The surface of the transcriptional regulator MraZ from Neisseriaceae that the nanobody covered was largely helical, with a patch of nonpolar side chains bordered by loops and charged residues. Structures and outcomes alike were computed, not measured: each effect on binding was inferred from the interface of a predicted complex.

The target sequence was: MFGGVHELSIDSKGRLAIPAKFRDLLVRHYTPSLVVTVEARTHLVMYPEAEWQKTAENLQAMNVSGNPAARMFRDLMLNHAETLDLDASGRILLPPSLRRRVQFDKEVTLVGRADRLELWNRERWEANMNAVLDMDPDELAEQLDKAGFRL

The starting nanobody was: QVQLVESGGGLVQAGGSLRLSCAASGRTDSINIMGWFRQAPGKEREFVAAILVGFDTTYYADSVKGRFTISRDNAKNTVYLQMNSLKPEDTAVYYCAAVIFRGIDYDFGEDNYYWGQGTQVTVSS

A model of the two together, with the target as the first chain:
Amino acid sequence: MFGGVHELSIDSKGRLAIPAKFRDLLVRHYTPSLVVTVEARTHLVMYPEAEWQKTAENLQAMNVSGNPAARMFRDLMLNHAETLDLDASGRILLPPSLRRRVQFDKEVTLVGRADRLELWNRERWEANMNAVLDMDPDELAEQLDKAGFRL
Amino acid sequence: QVQLVESGGGLVQAGGSLRLSCAASGRTDSINIMGWFRQAPGKEREFVAAILVGFDTTYYADSVKGRFTISRDNAKNTVYLQMNSLKPEDTAVYYCAAVIFRGIDYDFGEDNYYWGQGTQVTVSS
């Protein structure tokens, strides 16, 4: 299970050192690789290959008939997926095209989300967290309700 | 919260053109799709066009392909619908919509979109 928030930097060649805790999980329970794609403007998502296979099968099985948003979401995730191998130093090389699409700078935040990782521009992550913390309680309840989530 | 405000509707002769605008405000940095739907009297609301924000991907209903063009101004968080070669059957209230992706588990039903209040387009013969 991936968890926690890690502030990291992308080096001059576009490489990212994967935290040791996550590397250990990949080696012991999966393969030493991550499938990277986009699901939003705000971040990249990265999956162990086995978890990506499950996700890709679910995306392929989505009923997109008469639903352009669902089709656009499925196509976004499937079309931009790339497999990245960890090198001997535990780094991955982020494709420049994917970095441009989420407007990455040097400073990034890696977030564990149980069966996947999210990689955010650091300033955007901080802005997102501040927006949530500053949200009117009534607005937050409405947003959670739209997402089908109850506390 | 995302708020959407449409403008640019009106009355136009068949064969004419109109340009609709939709300005987004609020938490706009999470919007993944902006687009247009329309609803004629006595009919269900139907898809017209959409743009995937941050990408060059656009989608159109078959009934408007070649006549309508969707575009976006990122600096203003505004999408446009250029409607050319208008026909009386294009008469409808046009609604702007915004979609935020919540992952593959969510129902992409239209009740989960953010909606504008609509702008009337009337095409006379």
């Amino acid at each position: 299970m991936f968890g926690g928030v890690h502030e990291l930097s992308i080096d001059s060649k576009g490489r990212l050192a994967i935290p040791a805790k996550f590397r250990d999980l990949l080696v012991r329970h999966y393969t030493p690789s991550l499938v990277v794609t986009v699901e939003a403007r705000t971040h990249l998502v990265m999956y162990p290959e086995a978890e990506w296979q499950k996700t890709a099968e679910n995306l392929q099985a989505m009923n997109v008939s008469g639903n352009p948003a669902a089709r656009m979401f499925r196509d976004l995730m499937l079309n931009h997926a790339e497999t990245l191998d960890l090198d001997a130093s535990g780094r991955i090389l982020l494709p420049p095209s994917l970095r441009r699409r989420v407007q990455f700078d040097k400073e990034v935040t890696l977030v564990g989300r149980a069966d996947r990782l999210e990689l955010w521009n650091r300033e955007r992550w901080e802005a997102n967290m501040n927006a949530v913390l500053d949200m009117d309680p009534d607005e937050l309840a409405e947003q959670l309700d739209k997402a089908g989530f109850r506390l | 919260q995302v708020q959407l405000v449409e403008s640019g509707g009106g009355l136009v002769q068949a064969g004419g053109s109109l340009r609709l605008s939709c300005a987004a405000s609020g938490r706009t940095d999470s919007i993944n799709i902006m687009g247009w739907f329309r609803q004629a009297p006595g009919k269900e609301r139907e898809f017209v066009a959409a743009i995937l924000v941050g990408f060059d991907t656009t989608y159109y209903a078959d009934s408007v392909k070649g006549r309508f063009t969707i575009s976006r101004d990122n600096a203003k968080n505004t999408v446009y619908l250029q409607m050319n070669s208008l026909k009386p059957e294009d008469t409808a209230v046009y609604y702007c919509a915004a979609v935020i992706f919540r992952g593959i588990d969510y129902d992409f039903g239209e009740d989960n979109y953010y909606w504008g209040q609509g702008t009337q387009v009337t095409v006379s013969s």

Residues were numbered sequentially along each chain, without an antibody numbering scheme. In the starting model, binder I33 in CDR1 and A50, L52 and Y59 in CDR2 surrounded target M72, while binder F55 lay against target V38, L76, H80 and R101. From CDR3, F101 and F108 both met target F73. Each variant carried a pair of binder mutations and was compared with the best design so far, from which it was made.

Y59R+Y114F greatly reduced predicted binding. Binder Y59 had rested against target R71 and M72 and hydrogen-bonded to D75, while Y114 in CDR3 had hydrogen-bonded to target Q143. The variant could not be placed reliably, so its new contacts were unknown. Arginine may have been repelled by target R71, and phenylalanine lacks the tyrosine hydroxyl, but the two effects could not be separated.

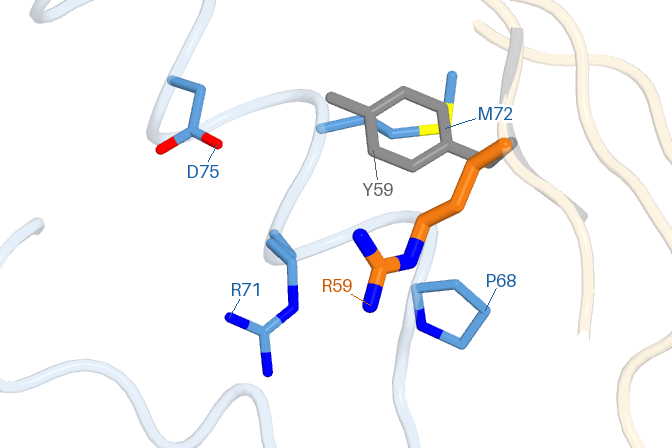
Y59R is shown near target P68, R71, M72 and D75, with the old side chain in gray, the new one in orange and target residues in blue. Only one of the repeated predictions is pictured each time, with dashes for its possible hydrogen bonds; a bond that most other predictions lack is treated as absent in the text.

F101K+Y106E, both in CDR3, was expected to be a much weaker binder than the starting design. Binder F101 had covered target F73 and L76, whereas Y106 had no consistent partner. No dependable pose emerged here either. A plausible cost was the placement of a charged lysine against nonpolar side chains, which offer little compensation for the water it must shed.

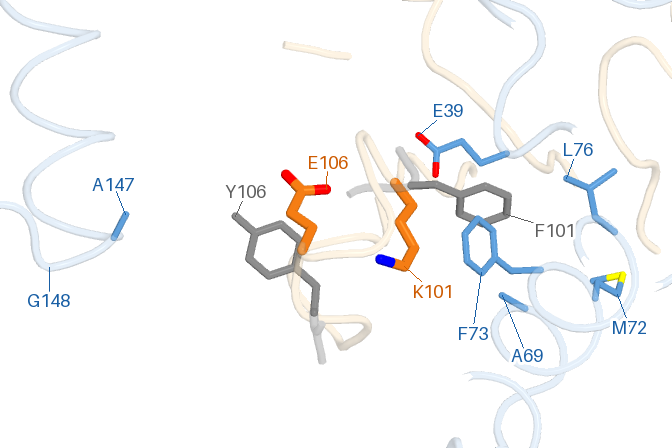
F101K+Y106E is shown with target residues including E39, M72, F73 and L76.

With N32D+Y106N, predicted binding improved, and the variant became the best design so far. In CDR1, N32 had simply touched target A40. The aspartate kept that contact, lay against target R41, hydrogen-bonded to its backbone and formed a salt bridge with target R101. Nearby, binder D29 gained a salt bridge to target R124, V53 a backbone hydrogen bond to target R101, and F55 a contact with target L98, although some contacts around target N67 and A69 were lost. Binder N106 only grazed target F73. A negative charge at this basic edge was the likelier explanation, though neither mutation was tested alone.

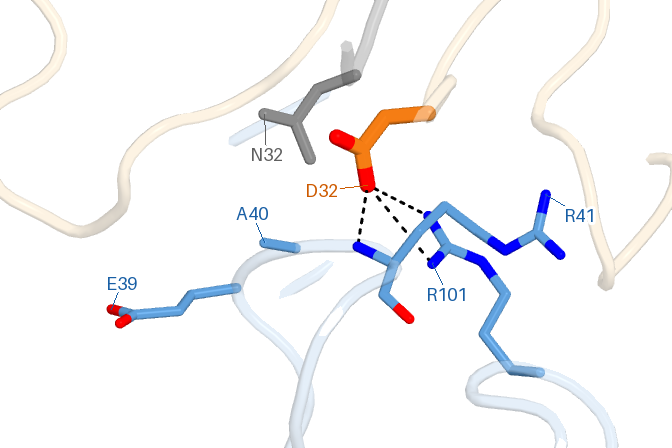
N32D is shown beside target E39, A40, R41 and R101.

D32N+V53I reduced predicted binding and was set aside. The restored asparagine merely brushed target E39, A40 and R41, without the salt bridge or hydrogen bond of the aspartate. In CDR2, I53 leaned on target R41 in place of the backbone hydrogen bond that V53 had made to target R101. Because asparagine and aspartate are nearly the same size, the result was consistent with a role for charge, although V53I may have contributed.

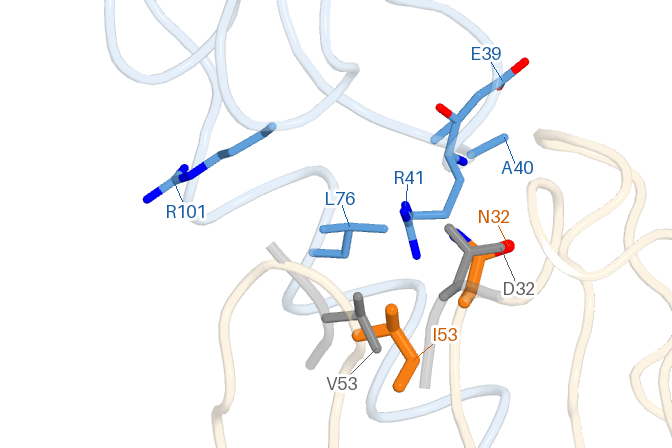
D32N+V53I is shown with target E39, A40, R41, L76 and R101.

For D32I+F55Y, predicted binding was sharply reduced, and modelling gave no trustworthy arrangement of the complex. Isoleucine could not reproduce the salt bridge from binder D32 to target R101. Binder F55 had occupied a mostly nonpolar site formed by target V38, L76, H80, L98 and R101, where an added hydroxyl may have lacked room or a partner.

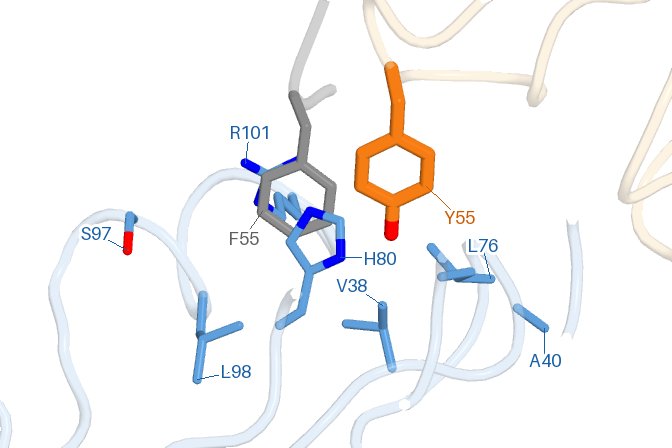
F55Y is shown among target V38, L76, H80, L98 and R101.

I31D+N106F was expected to be a weaker binder. In CDR1, I31 had made a backbone hydrogen bond to target R41, but D31 scarcely reached that residue despite its complementary charge. Binder D32 also lost its packing against target A40 and R41, and V53 its hydrogen bond to target R101, while binder F106 found no lasting contact. Extra negative charge in this loop therefore seemed insufficient without suitable geometry.

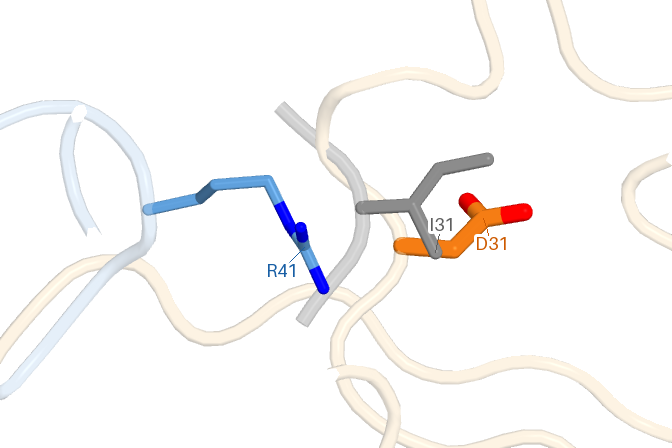
I31D is shown next to target R41.

F55Q+I104A lowered predicted binding. Binder Q55 touched and hydrogen-bonded to target H80 but gave up the rest of the site that the phenyl ring had filled. In CDR3, I104 had contacted target F73 and M77 and made a backbone hydrogen bond to E39, whereas alanine only skimmed target E39 and R116. The hydrogen bond from binder Y59 to target D75 also disappeared. Both mutations removed nonpolar surface, which the new polar contacts apparently did not make up for.

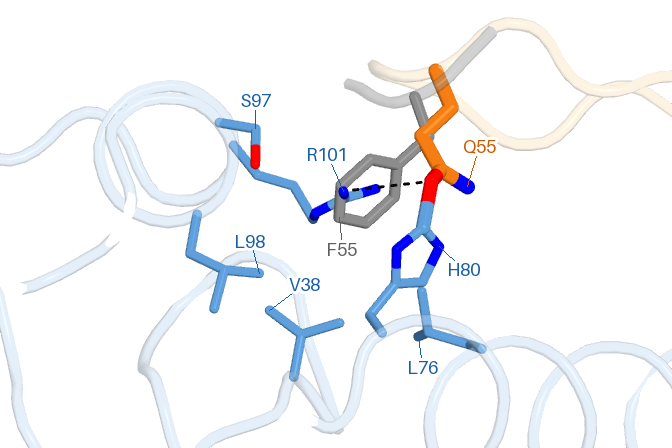
F55Q is shown with target V38, L76, H80, L98 and R101.

S30I+I104R was expected to be a stronger binder and was carried forward on top of N32D+Y106N. In CDR1, S30 had made only glancing contact with target R41 and T42, and the larger isoleucine settled against T42. Binder R104 exchanged the contacts of isoleucine for a salt bridge with target D115 and lay along target R116, despite their like charges. Binder F108 and Y113 gained hydrogen bonds involving backbone atoms, to target N67 and A69 respectively, while F55 drew away from target V38 and L98. The new packing, the salt bridge or both may have outweighed the costs.

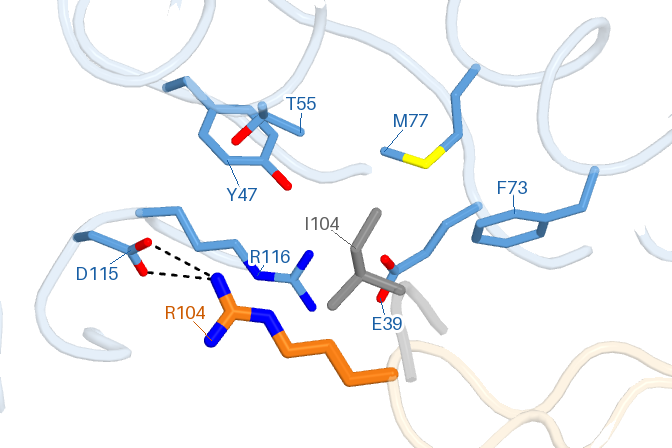
I104R is shown with target residues including E39, F73, M77, D115 and R116.

D32L+F108Y produced a large reduction in predicted binding. Binder L32 met target F73 in place of A40, R41 and R101. Binder Y108 retained most contacts of the phenylalanine but lost target M62. The nanobody shifted on the surface, and its D29, I30 and I31 lost their interactions with target R124, T42 and R41, respectively. This suggested that D32 had helped hold the surrounding CDR1 loop in position.

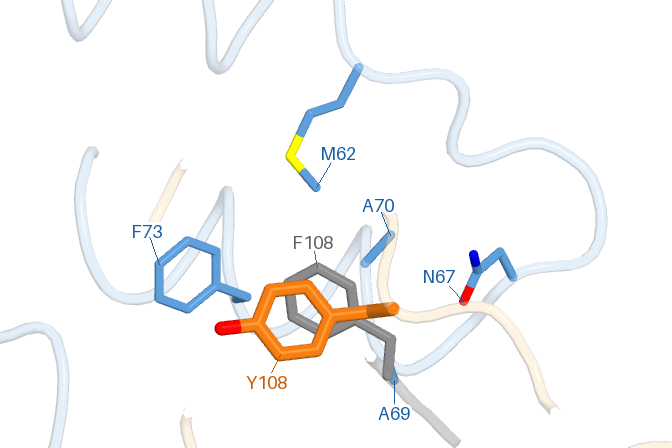
F108Y is shown beside target M62, N67, A69, A70 and F73.

D32I+A50Y was expected to be a far weaker binder. Binder I32 touched target A40 and F73 but made none of the polar interactions of aspartate. In CDR2, A50 had sat against target M72, and the much bulkier tyrosine extended to P68 and A69 as well. The pose again moved and the same CDR1 interactions were lost, so broader contact at one position did not mean a better interface overall.

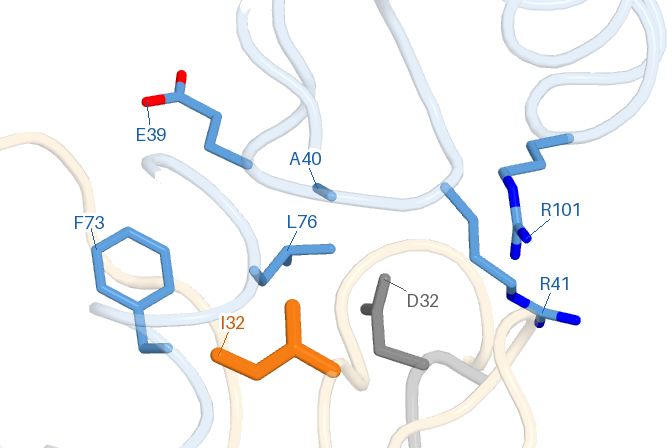
D32I is shown with target A40, R41, F73 and R101.

With I31P+G54Q, predicted binding was reduced. Proline preserved the backbone hydrogen bond to target R41. In CDR2, G54 had hardly touched target R101, whereas glutamine hydrogen-bonded to its backbone and lay against target R41. These local gains came with a shifted pose that separated binder D29, I30 and D32 from target R124, T42 and A40. Introducing proline and removing glycine both restrict the backbone, and either may have altered how the loops fitted.

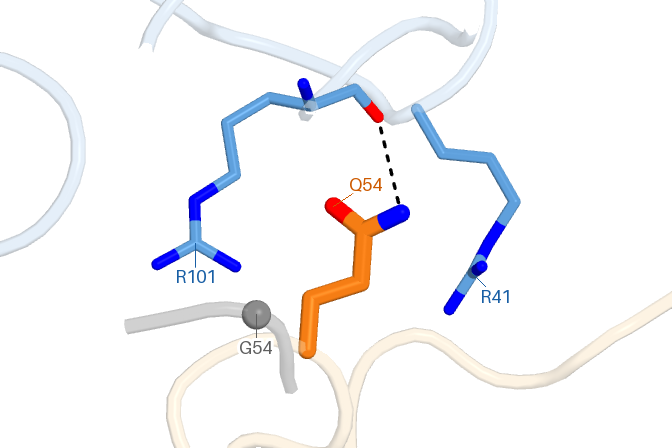
G54Q is shown near target R41 and R101.

I33M+F101V markedly reduced predicted binding. Binder M33 kept the contact of isoleucine with target M72 and added A69. Binder V101 still touched target A40 and F73 but no longer reached A69 or L76, and binder I31 lost its backbone hydrogen bond to target R41. Together with the earlier lysine variant, this pointed to a need for a large nonpolar side chain at position 101, although neither variant isolated it.

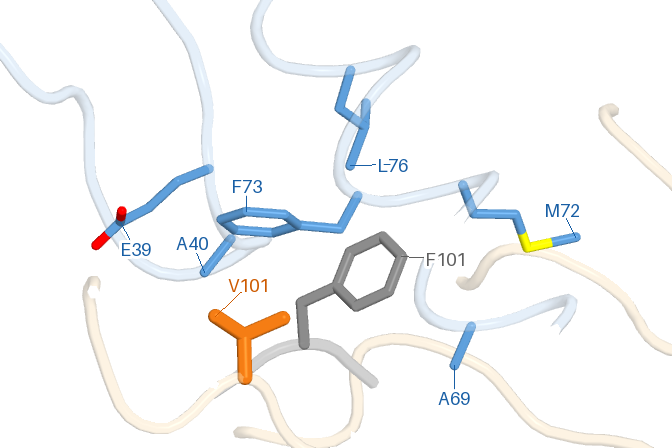
F101V is shown among target A40, A69, M72, F73 and L76.

T58P+D105G improved predicted binding, and both mutations joined the best design so far. Neither position 58 in CDR2 nor position 105 in CDR3 had a persistent contact with the target, before or after. Elsewhere, binder I33 gained contact with target A69 and L52 with target M72, while binder F47 lost M72, F101 lost A69, and Y113 lost its hydrogen bond to the A69 backbone. These exchanges did not explain the improvement; an effect on loop shape was one possibility.

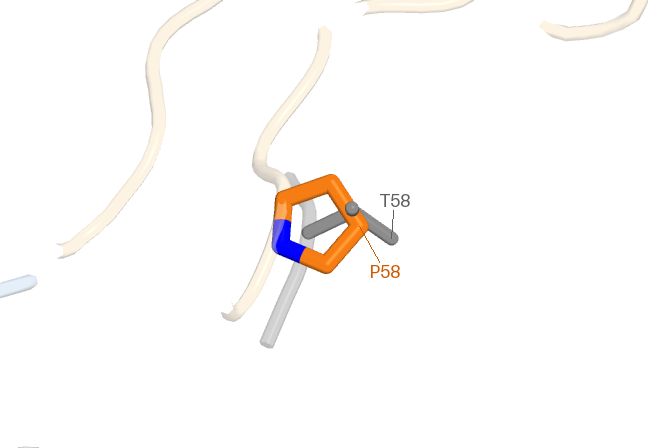
T58P is shown with no target residue close enough to be drawn.

L52K+R104Y was expected to be a much weaker binder. Binder L52 had lain against target M72, whereas lysine contacted target L76, bringing a charge to the nonpolar patch. Binder Y104 lost the salt bridge to target D115 and the contact with R116, and found nothing stable in their place. Either an unpaired charge or the missing ion pair could have accounted for the decline.

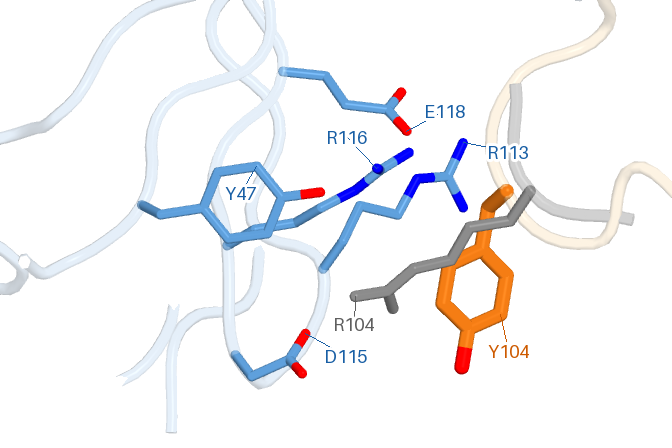
R104Y is shown with target Y47, R113, D115, R116 and E118.

For I51F+N106I, predicted binding was reduced. Binder position 51 in CDR2 remained at the fringe of target M72 with either side chain. Binder I106 made fuller contact with target F73 than asparagine had, but the nearby F108 lost target M62. The new contact may have come at the expense of an existing one, though the contacts gave no clear cause.

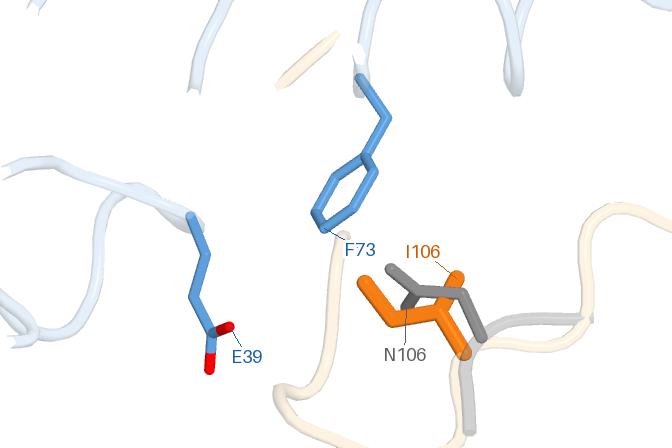
N106I is shown beside target E39 and F73.

D32G+L52I greatly reduced predicted binding. Glycine retained none of the interactions of binder D32, while I52 kept target M72 and added L76. The links from binder D29 to target R124, I30 to T42, and V53 to R101 were lost, and binder framework residue R72 came close to the like-charged target R41. As in the other variants that removed D32, its loss was a likely contributor.

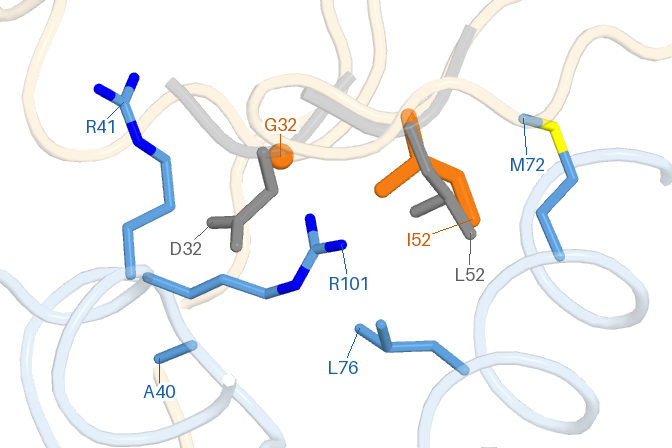
D32G+L52I is shown with target A40, R41, M72, L76 and R101.

The best design overall was S30I+N32D+T58P+I104R+D105G+Y106N. It was expected to be a far stronger binder than the starting nanobody, and its interface was predicted with confidence.

Its sequence was: QVQLVESGGGLVQAGGSLRLSCAASGRTDIIDIMGWFRQAPGKEREFVAAILVGFDTPYYADSVKGRFTISRDNAKNTVYLQMNSLKPEDTAVYYCAAVIFRGRGNDFGEDNYYWGQGTQVTVSS

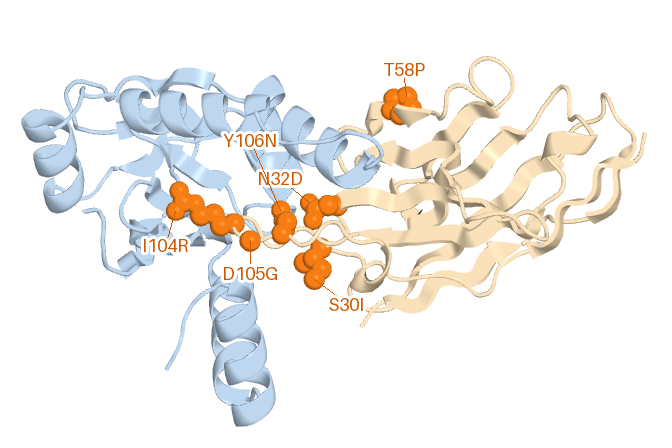
The whole final complex is shown with the target in pale blue, the binder in pale orange and the side chains that differ from the start as orange spheres.

Taken together, the predictions favored a binder with a nonpolar center and well-placed charges at its edges, although paired mutations left individual contributions uncertain. At the center, they favored phenylalanine at binder position 55 against target V38, L76 and H80, at 101 against target F73 and L76, and at 108 against target M62, A69, A70 and F73. Target M72 was best surrounded by the aliphatic binder residues I33 and L52, a small A50, and Y59, which also hydrogen-bonded to target D75. At the edges, the most consistent preference was for aspartate at binder position 32, facing target R101 and the backbone of R41, accompanied by binder D29 against target R124, I30 against T42, and R104 against D115. Binder P58, G105 and N106 belonged to the favored design despite making little or no direct contact. The predictions argued against replacing D32, shrinking the central aromatic residues or making them more polar, putting positive charge on the nonpolar patch, and adding local contacts at the price of dislodging CDR1.